# Substitutions at the interface between a nanobody and a LytTR family protein

The target was a LytTR family DNA-binding domain-containing protein from Actinomycetes, possibly a single domain of it, with this sequence: PEEQPRRVVGVRENRMVLLRLPEVLFAESDGNDVWLSTDQGRLRAASPGLDKLDHELTHAGFLRVHRQYVVNLNRIREVERREKGELILVMDDHENTMVPVSRRNARAVRLALGI

The starting binder was a nanobody (VHH) of 120 residues: QVQLQESGGGLVQPGGSLRLSCTASESLSDFLRVGWYRQISGKERELVARIRSSDGSIDYSDSVKGRFTITRDNTKNTVYLQMNSLKRGDTAVYYCNAHIYDDDGVKKIWGQGTQVTVSS

A model of the two together, with the target as the first chain:
């Protein structure tokens, strides 16, 4: 099998920052740029799009949970279920960031987390 | 669109108390998270206290734990921050913040802020 990437590349002040996968909590698209939330703070991703990043991180412990979010499954602290069955992921960062799960991705998220 | 209005700020002596209020334009029961942040001049906005609606749990920053209390009154759509034993270092603009779930996911709403000044 092909080796999975061990680093994700962010950009800070015109420098490339090489991040190990466990350091990355999630990636978020704001429509034009992809942003990485990491143990080192928030960085713009070098990847030009969330779809490409999702593809690169497939089977590396990351999962697309929403059109705008790819999360590190190993960095989820808890899952909140809303009354209508919607899922909210609470990440294990200091802020306990809340990441929504889209209805389209909910089944995959439940399977991946065993819930 | 959800709006948050803070009130209750002012000038107070060290050791004194203030109560801040944040009134929401919509029911607090629709919020995922509601709370208070502050911005000390020259610093980044930081968490003070917040309530998670799913289980009612409360997070306080270490700097205010034991001195500040966050409460809510759902009948008035208001969140309160009781600030006791105020110190000069508590001087800041205090902001109400809420997280709501809407069609596009989780949305963050901020109030305009209320100034708290602790000075003799």
């Amino acid at each position: 099998p092909e080796e999975q990437p061990r680093r994700v590349v962010g950009v800070r002040e015109n420098r490339m920052v090489l991040l190990r996968l466990p350091e990355v909590l999630f990636a978020e698209s704001d429509g034009n740029d992809v942003w990485l939330s990491t143990d080192q703070g928030r960085l713009r991703a070098a990847s030009p799009g969330l779809d490409k990043l999702d593809h690169e991180l497939t089977h590396a412990g990351f999962l697309r949970v929403h059109r705008q979010y790819v999360v590190n499954l190993n960095r989820i602290r808890e899952v909140e279920r809303r009354e209508k069955g919607e899922l909210i992921l609470v990440m294990d960062d200091h802020e306990n960031t809340m990441v929504p799960v889209s209805r389209r991705n909910a089944r995959a998220v439940r399977l991946a987390l065993g819930i | 669109q959800v709006q948050l209005q803070e009130s209750g700020g002012g000038l107070v002596q060290p050791g004194g108390s203030l109560r801040l209020s944040c009134t929401a334009s919509e029911s607090l029961s629709d919020f995922l998270r509601v709370g208070w942040y502050r911005q000390i001049s020259g610093k980044e906005r930081e968490l003070v206290a917040r309530i998670r609606s799913s289980d009612g749990s409360i997070d306080y920053s270490d700097s205010v734990k034991g001195r500040f209390t966050i409460t809510r009154d759902n009948t008035k759509n208001t969140v309160y921050l009781q600030m006791n034993s105020l110190k000069r270092g508590d001087t800041a603009v205090y902001y109400c913040n809420a997280h709501i779930y809407d069609d596009d996911g989780v949305k963050k709403i901020w109030g305009q802020g209320t100034q708290v000044t602790v000075s003799s």

The site lay mostly on strands of the target, which contributed the nonpolar Ile88, Val90, Met98 and Pro100, the acidic Glu78, Glu80 and Glu86, and also His66 and Arg82. Loops added Gln68, Glu95, Asn96 and Thr97. Residues are numbered sequentially along each chain, without an antibody numbering scheme.

All structures were predicted, and every change in binding was a computational model's estimate rather than a measurement. Each round made one or two substitutions in the best binder so far, called the reference, and was compared with it.

## The binding loops against the target strands

Round 1 changed leucine 32 to proline in CDR1, where the leucine rested against target Arg82, Ile88 and Met98. The predicted effect was negative. The variant could not be placed reliably on the target, so its contacts were unknown. Proline has less reach than leucine and constrains the backbone, either of which could have disturbed the fit.

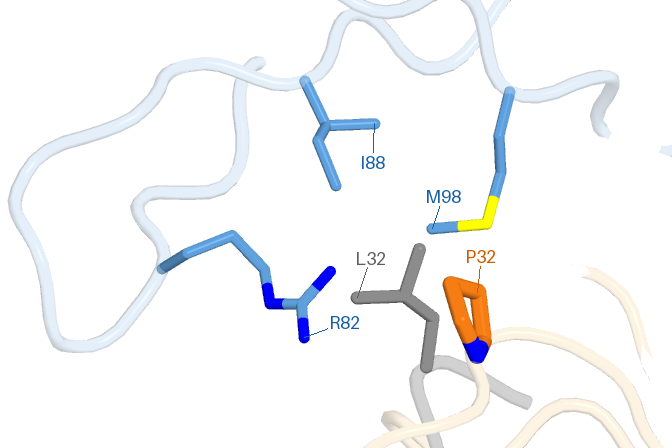
Leucine 32 to proline near target Arg82, Ile88 and Met98, with the old side chain gray, the new one orange and target residues blue. Only one of the repeated predictions is pictured each time, with dashes for its possible hydrogen bonds; the text counts only contacts that most of the models share.

Round 2 combined arginine 33 to isoleucine with arginine 52 to histidine. Arg33, in CDR1, hydrogen-bonded to the backbone of target Glu95 and Asn96 and lay against Met98; Arg52, in CDR2, formed salt bridges with target Glu78 and Glu80. The pair was predicted to bind far worse, and no dependable pose emerged. Isoleucine cannot donate side-chain hydrogen bonds, and histidine is short and mostly uncharged, so either loss may have mattered.

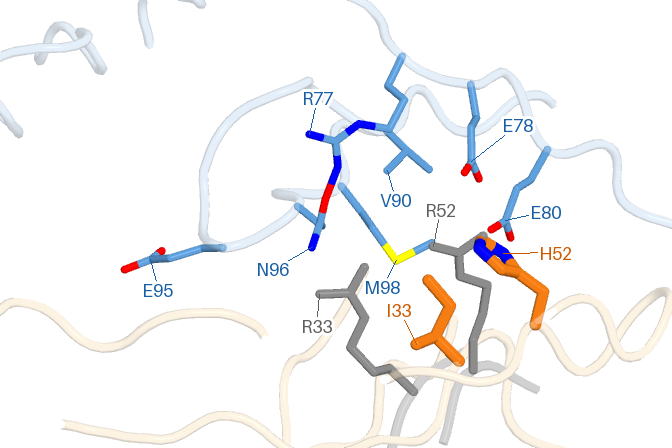
Arginine 33 to isoleucine and arginine 52 to histidine, with target Glu78, Glu80, Glu95, Asn96 and Met98.

In round 3, the substitution was tyrosine 101 to glycine, at a CDR3 position that contacted target Arg82, Glu86 and Ile88. It was expected to reduce affinity. The modelled complex was uncertain, but removing the side chain presumably left that surface uncovered and loosened the loop.

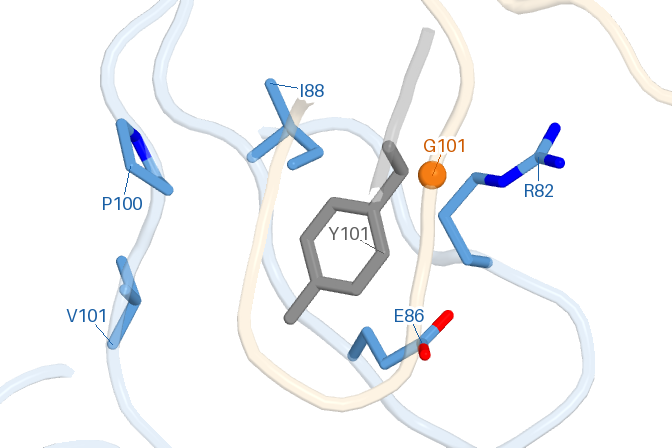
Tyrosine 101 to glycine beside target Arg82, Glu86 and Ile88.

Round 4 paired arginine 52 to tyrosine with serine 54 to phenylalanine. Both original residues engaged target Glu80, the serine by a hydrogen bond, and the arginine also reached Glu78. This variant scored far below the reference and had no trustworthy placement. Uncharged aromatic rings were probably poor partners for the carboxylates, although the two effects could not be separated.

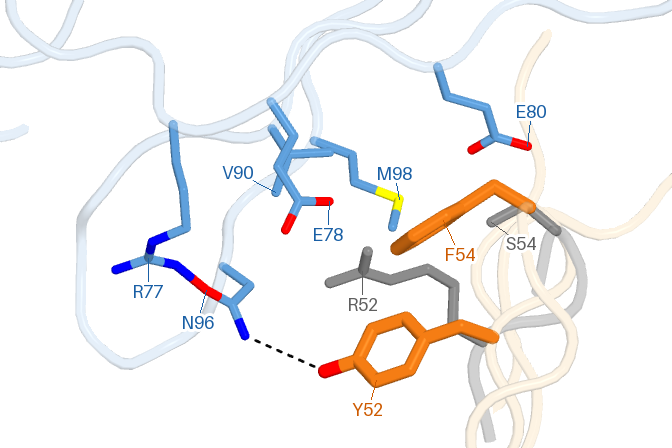
Arginine 52 to tyrosine and serine 54 to phenylalanine near target Glu78 and Glu80.

Round 5 introduced leucine 32 to aspartate and aspartate 104 to asparagine. The leucine covered target Arg82, Ile88 and Met98, whereas Asp104, in CDR3, only grazed target His66. Together they were predicted to be damaging, and the binding geometry was unresolved. Burying a charge against nonpolar residues was a plausible cost, but a contribution from position 104 could not be excluded.

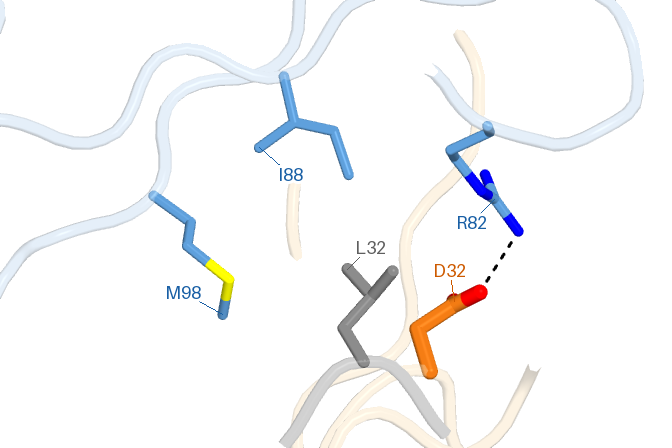
Leucine 32 to aspartate beside target Arg82, Ile88 and Met98.

Round 6 changed leucine 32 to lysine alone, at the same contact with target Arg82, Ile88 and Met98. The predicted effect was strongly negative, again without a reliable pose. Lysine would have brought a positive charge near target Arg82 and the nonpolar patch. Taken together, the variants at this position suggested a preference for a hydrophobic side chain with leucine's reach.

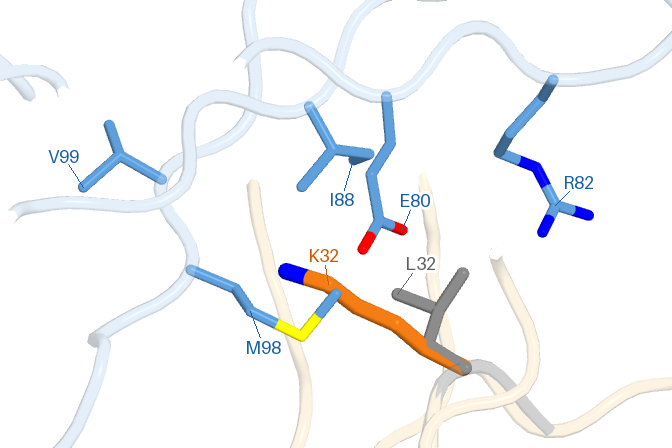
Leucine 32 to lysine, laid onto the earlier design's pose, with target Glu80, Arg82, Ile88 and Met98.

In round 7, arginine 52 to glycine accompanied tyrosine 101 to tryptophan. The arginine had paired with target Glu78 and Glu80, and the tyrosine had lain over Arg82, Glu86 and Ile88. The variant was predicted to bind worse and could not be positioned with confidence. Losing the salt bridges might have been sufficient, so the round said little about tryptophan itself.

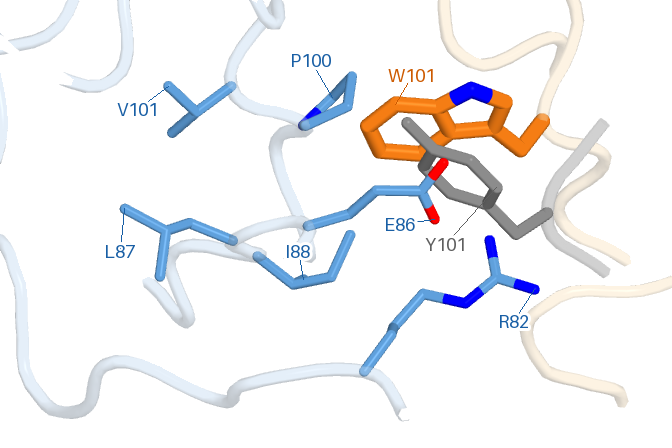
Tyrosine 101 to tryptophan near target Arg82, Glu86 and Ile88.

Round 8 joined arginine 52 to lysine, opposite target Glu78 and Glu80, with valine 106 to alanine, where the CDR3 valine touched target Pro100. These substitutions were expected to reduce affinity sharply. No clear arrangement of the complex was obtained. Lysine kept the charge but lacked arginine's broad hydrogen-bonding group, while alanine offered less nonpolar surface; either could have been responsible.

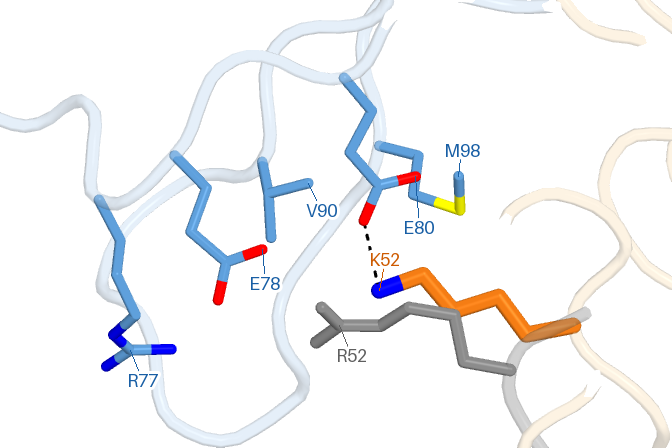
Arginine 52 to lysine facing target Glu78 and Glu80.

## CDR3 and the region around target His66

Round 9 changed glycine 105 to leucine, at a CDR3 position that made only slight contact with target Pro100. The variant scored far above the reference and replaced it. Leu105 merely brushed target His66, Gln68 and Pro100, too little to explain so large a gain. One possibility was that replacing a flexible glycine steadied the loop. In the new reference, binder Asp104 formed a backbone hydrogen bond to target His66, and Val106 reached Met98 as well as Pro100.

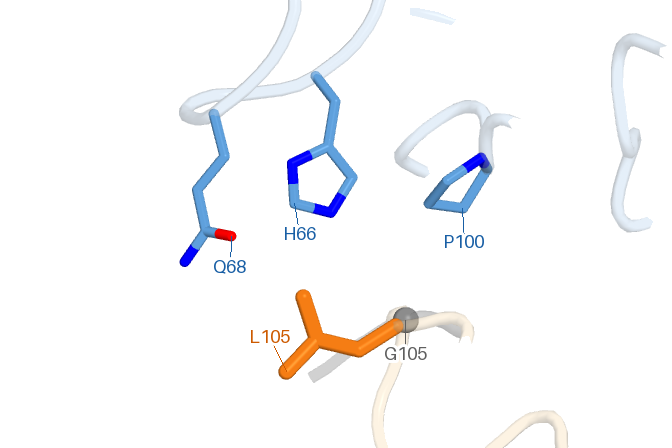
Glycine 105 to leucine with target His66, Gln68 and Pro100.

Round 10 combined arginine 50 to glycine with aspartate 104 to glycine. Arg50, in CDR2, hydrogen-bonded to target Asn96 and the backbone of Glu95; Asp104 touched target Ser102 besides bonding to His66. The pair was predicted to be tolerated, scoring about level with the reference, which was retained. Gly50 made no persistent contact, but Gly104 kept the backbone bond. Binder Tyr37 now touched target Glu95 and binder Lys108 formed a salt bridge with it, perhaps compensating for the arginine.

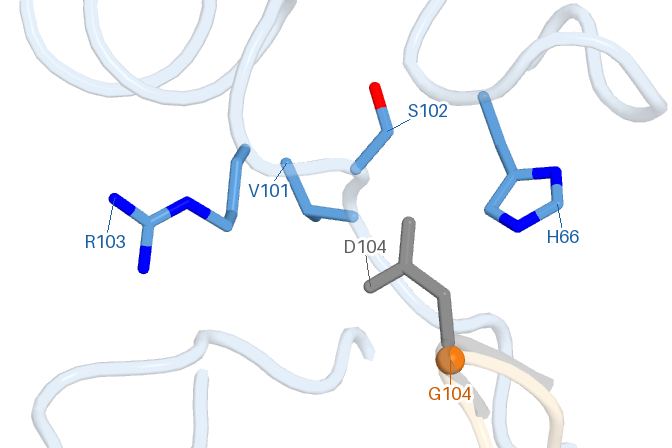
Aspartate 104 to glycine near target His66 and Ser102.

Round 11 changed isoleucine 100 to lysine, at a CDR3 position with no lasting target contact. Predicted binding was essentially unchanged, and the substitution was not kept. The lysine also stayed clear of the target, which probably explained the tolerance. A hydrogen bond appeared between binder Tyr37 and target Glu95 without evident benefit.

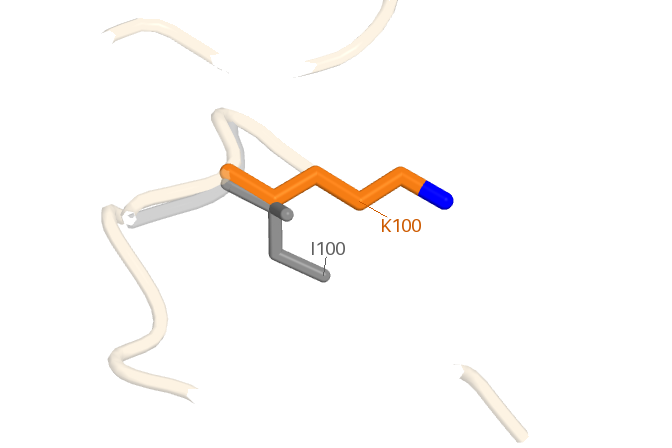
Isoleucine 100 to lysine, with no target residue close enough to be drawn.

## Side chains around target Ile88 and Met98

Round 12 made leucine 32 to proline together with valine 106 to tyrosine. The leucine contacted target Arg82, Ile88 and Met98, and the valine Met98 and Pro100. The combination was predicted to be severely damaging and gave no credible pose. Proline had already been unfavorable alone in the starting design, so any crowding by the tyrosine remained conjecture.

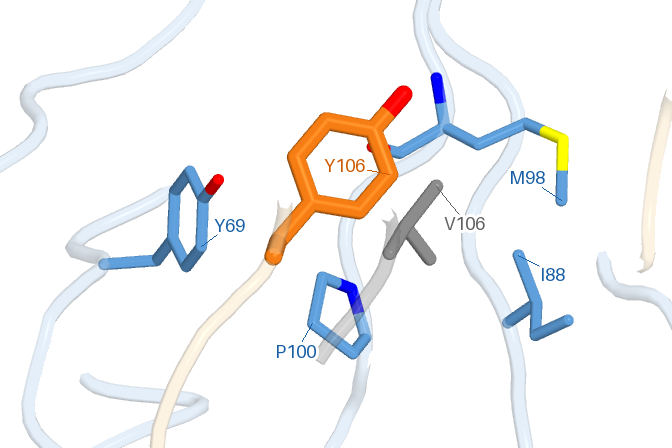
Valine 106 to tyrosine near target Ile88, Met98 and Pro100.

In round 13, tyrosine 101 to asparagine altered the residue covering target Arg82, Glu86 and Ile88. The variant was predicted to bind far worse. Its contacts could not be established, but a short polar amide seemed a poor replacement for the ring's broad nonpolar surface.

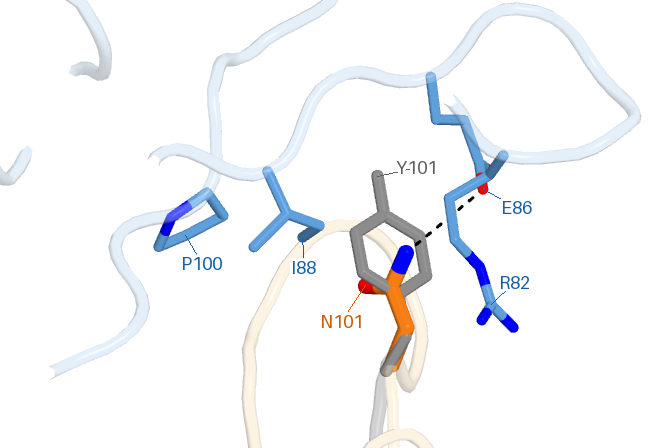
Tyrosine 101 to asparagine beside target Arg82, Glu86 and Ile88.

Round 14 changed tyrosine 101 to leucine, against the same target Arg82, Glu86 and Ile88. The predicted effect was neutral, and the reference kept its tyrosine. Leucine preserved the contacts with target Glu86 and Ile88 but not Arg82, and binder His99 lost contact with target Met98. Set beside glycine and asparagine, this suggested that hydrophobic bulk mattered more than aromaticity.

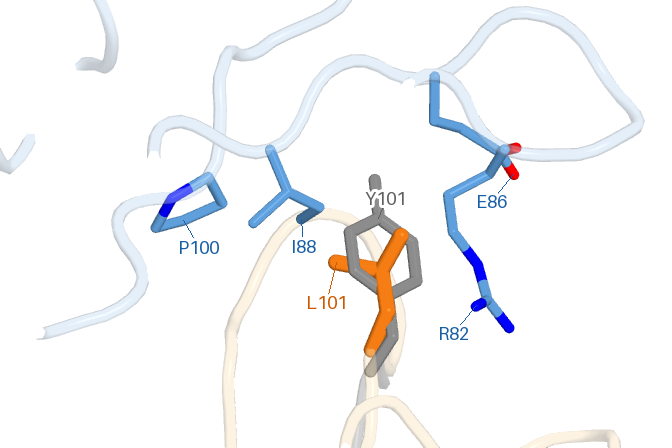
Tyrosine 101 to leucine with target Arg82, Glu86 and Ile88.

Round 15 changed arginine 33 to valine. The arginine hydrogen-bonded to the backbone of target Glu95 and Asn96 and leaned on Asn96 and Met98. This substitution scored far below the reference. Valine retained only the Met98 contact, and a new bond from binder Arg50 to the backbone of target Asn96 evidently did not compensate. Arg33 therefore probably mattered for its hydrogen bonds, consistent with round 2.

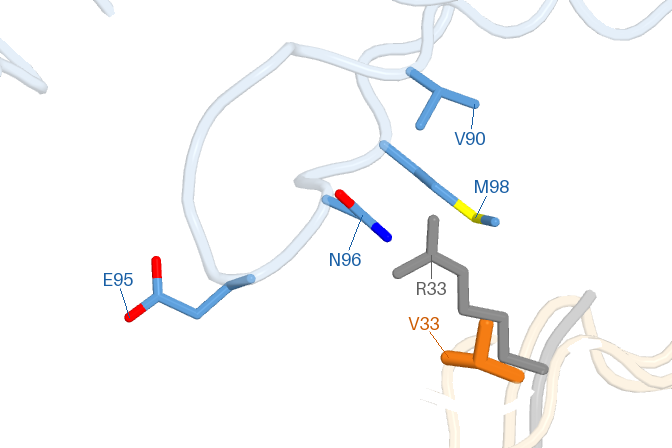
Arginine 33 to valine near target Glu95, Asn96 and Met98.

Round 16 brought valine 106 to isoleucine, where the valine sat against target Met98 and Pro100. It was predicted to be tolerated, without advantage, and was not adopted. Isoleucine kept both contacts and also reached target Ile88, suggesting that there was room for the extra carbon but little reward for it.

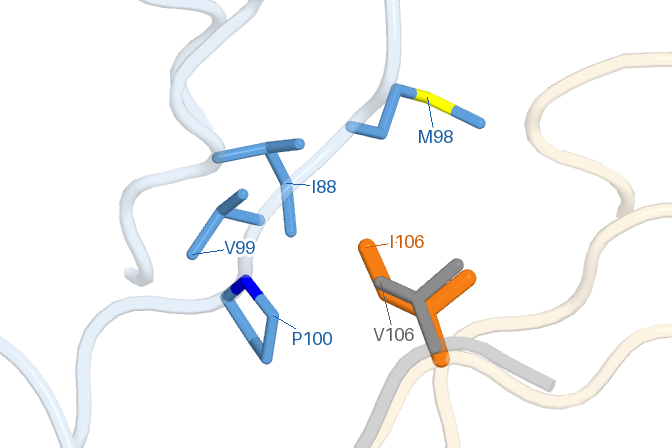
Valine 106 to isoleucine with target Ile88, Met98 and Pro100.

Round 17 combined histidine 99 to aspartate with aspartate 104 to glycine. His99, in CDR3, lay against target Met98, while Asp104 bonded through its backbone to target His66 and touched Ser102. The pair was expected to enhance affinity and became the reference. Asp99 had no stable target contact, Gly104 preserved the backbone bond, and binder Tyr37 gained a hydrogen bond to target Glu95. That bond had also appeared in round 11 without benefit, so the contacts did not readily explain the gain, and neither substitution could be credited alone.

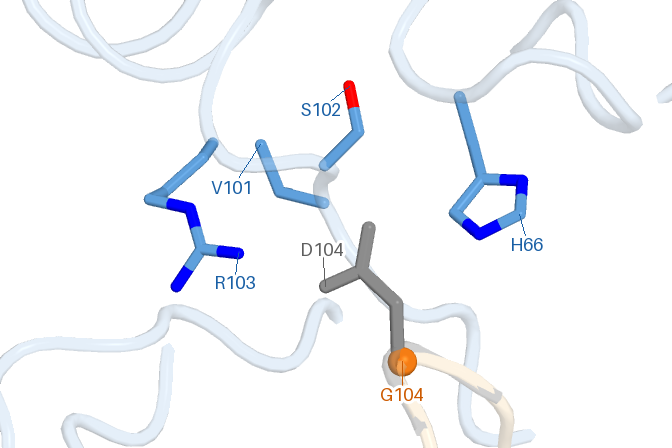
Aspartate 104 to glycine beside target His66 and Ser102.

## The interface as a whole

The best design carried glycine 105 to leucine, histidine 99 to aspartate and aspartate 104 to glycine. It was predicted to bind far better than the starting nanobody, with a confidently modelled interface. Its sequence was: QVQLQESGGGLVQPGGSLRLSCTASESLSDFLRVGWYRQISGKERELVARIRSSDGSIDYSDSVKGRFTITRDNTKNTVYLQMNSLKRGDTAVYYCNADIYDDGLVKKIWGQGTQVTVSS

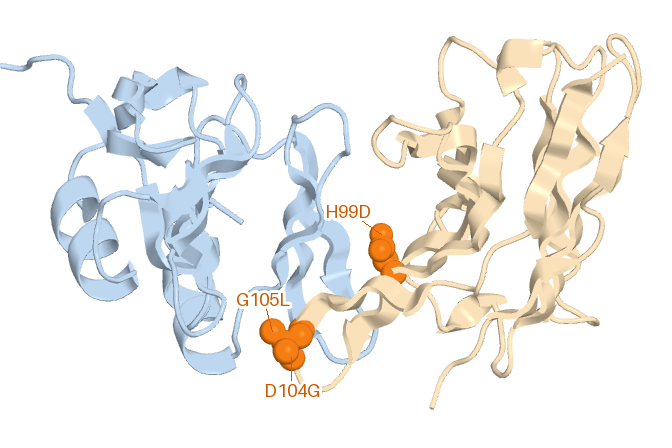
The whole final complex, with the target pale blue, the binder pale orange and side chains that differ from the start as orange spheres.

The predictions favored a binder that covered the target's nonpolar strand surface with hydrophobic side chains. These were leucine at 32, which in the best design contacted target Met98; tyrosine or leucine at 101, over target Glu86 and Ile88; and valine or isoleucine at 106, against target Met98 and Pro100. In CDR3 they also favored leucine over glycine at 105, and Asp99 together with Gly104, whose backbone bonded to target His66.

Around that surface, the predictions favored arginine at 33, bonding to the backbone of target Glu95 and Asn96. They also supported keeping Arg52 opposite target Glu78 and Glu80, although it was never replaced alone. Binder Tyr37 and Arg50 added hydrogen bonds to target Glu95, but Arg50 appeared replaceable, as did Ile100. The changes to avoid, on these predictions, were proline or charge at 32, glycine or a small polar residue at 101, and a nonpolar residue in place of Arg33.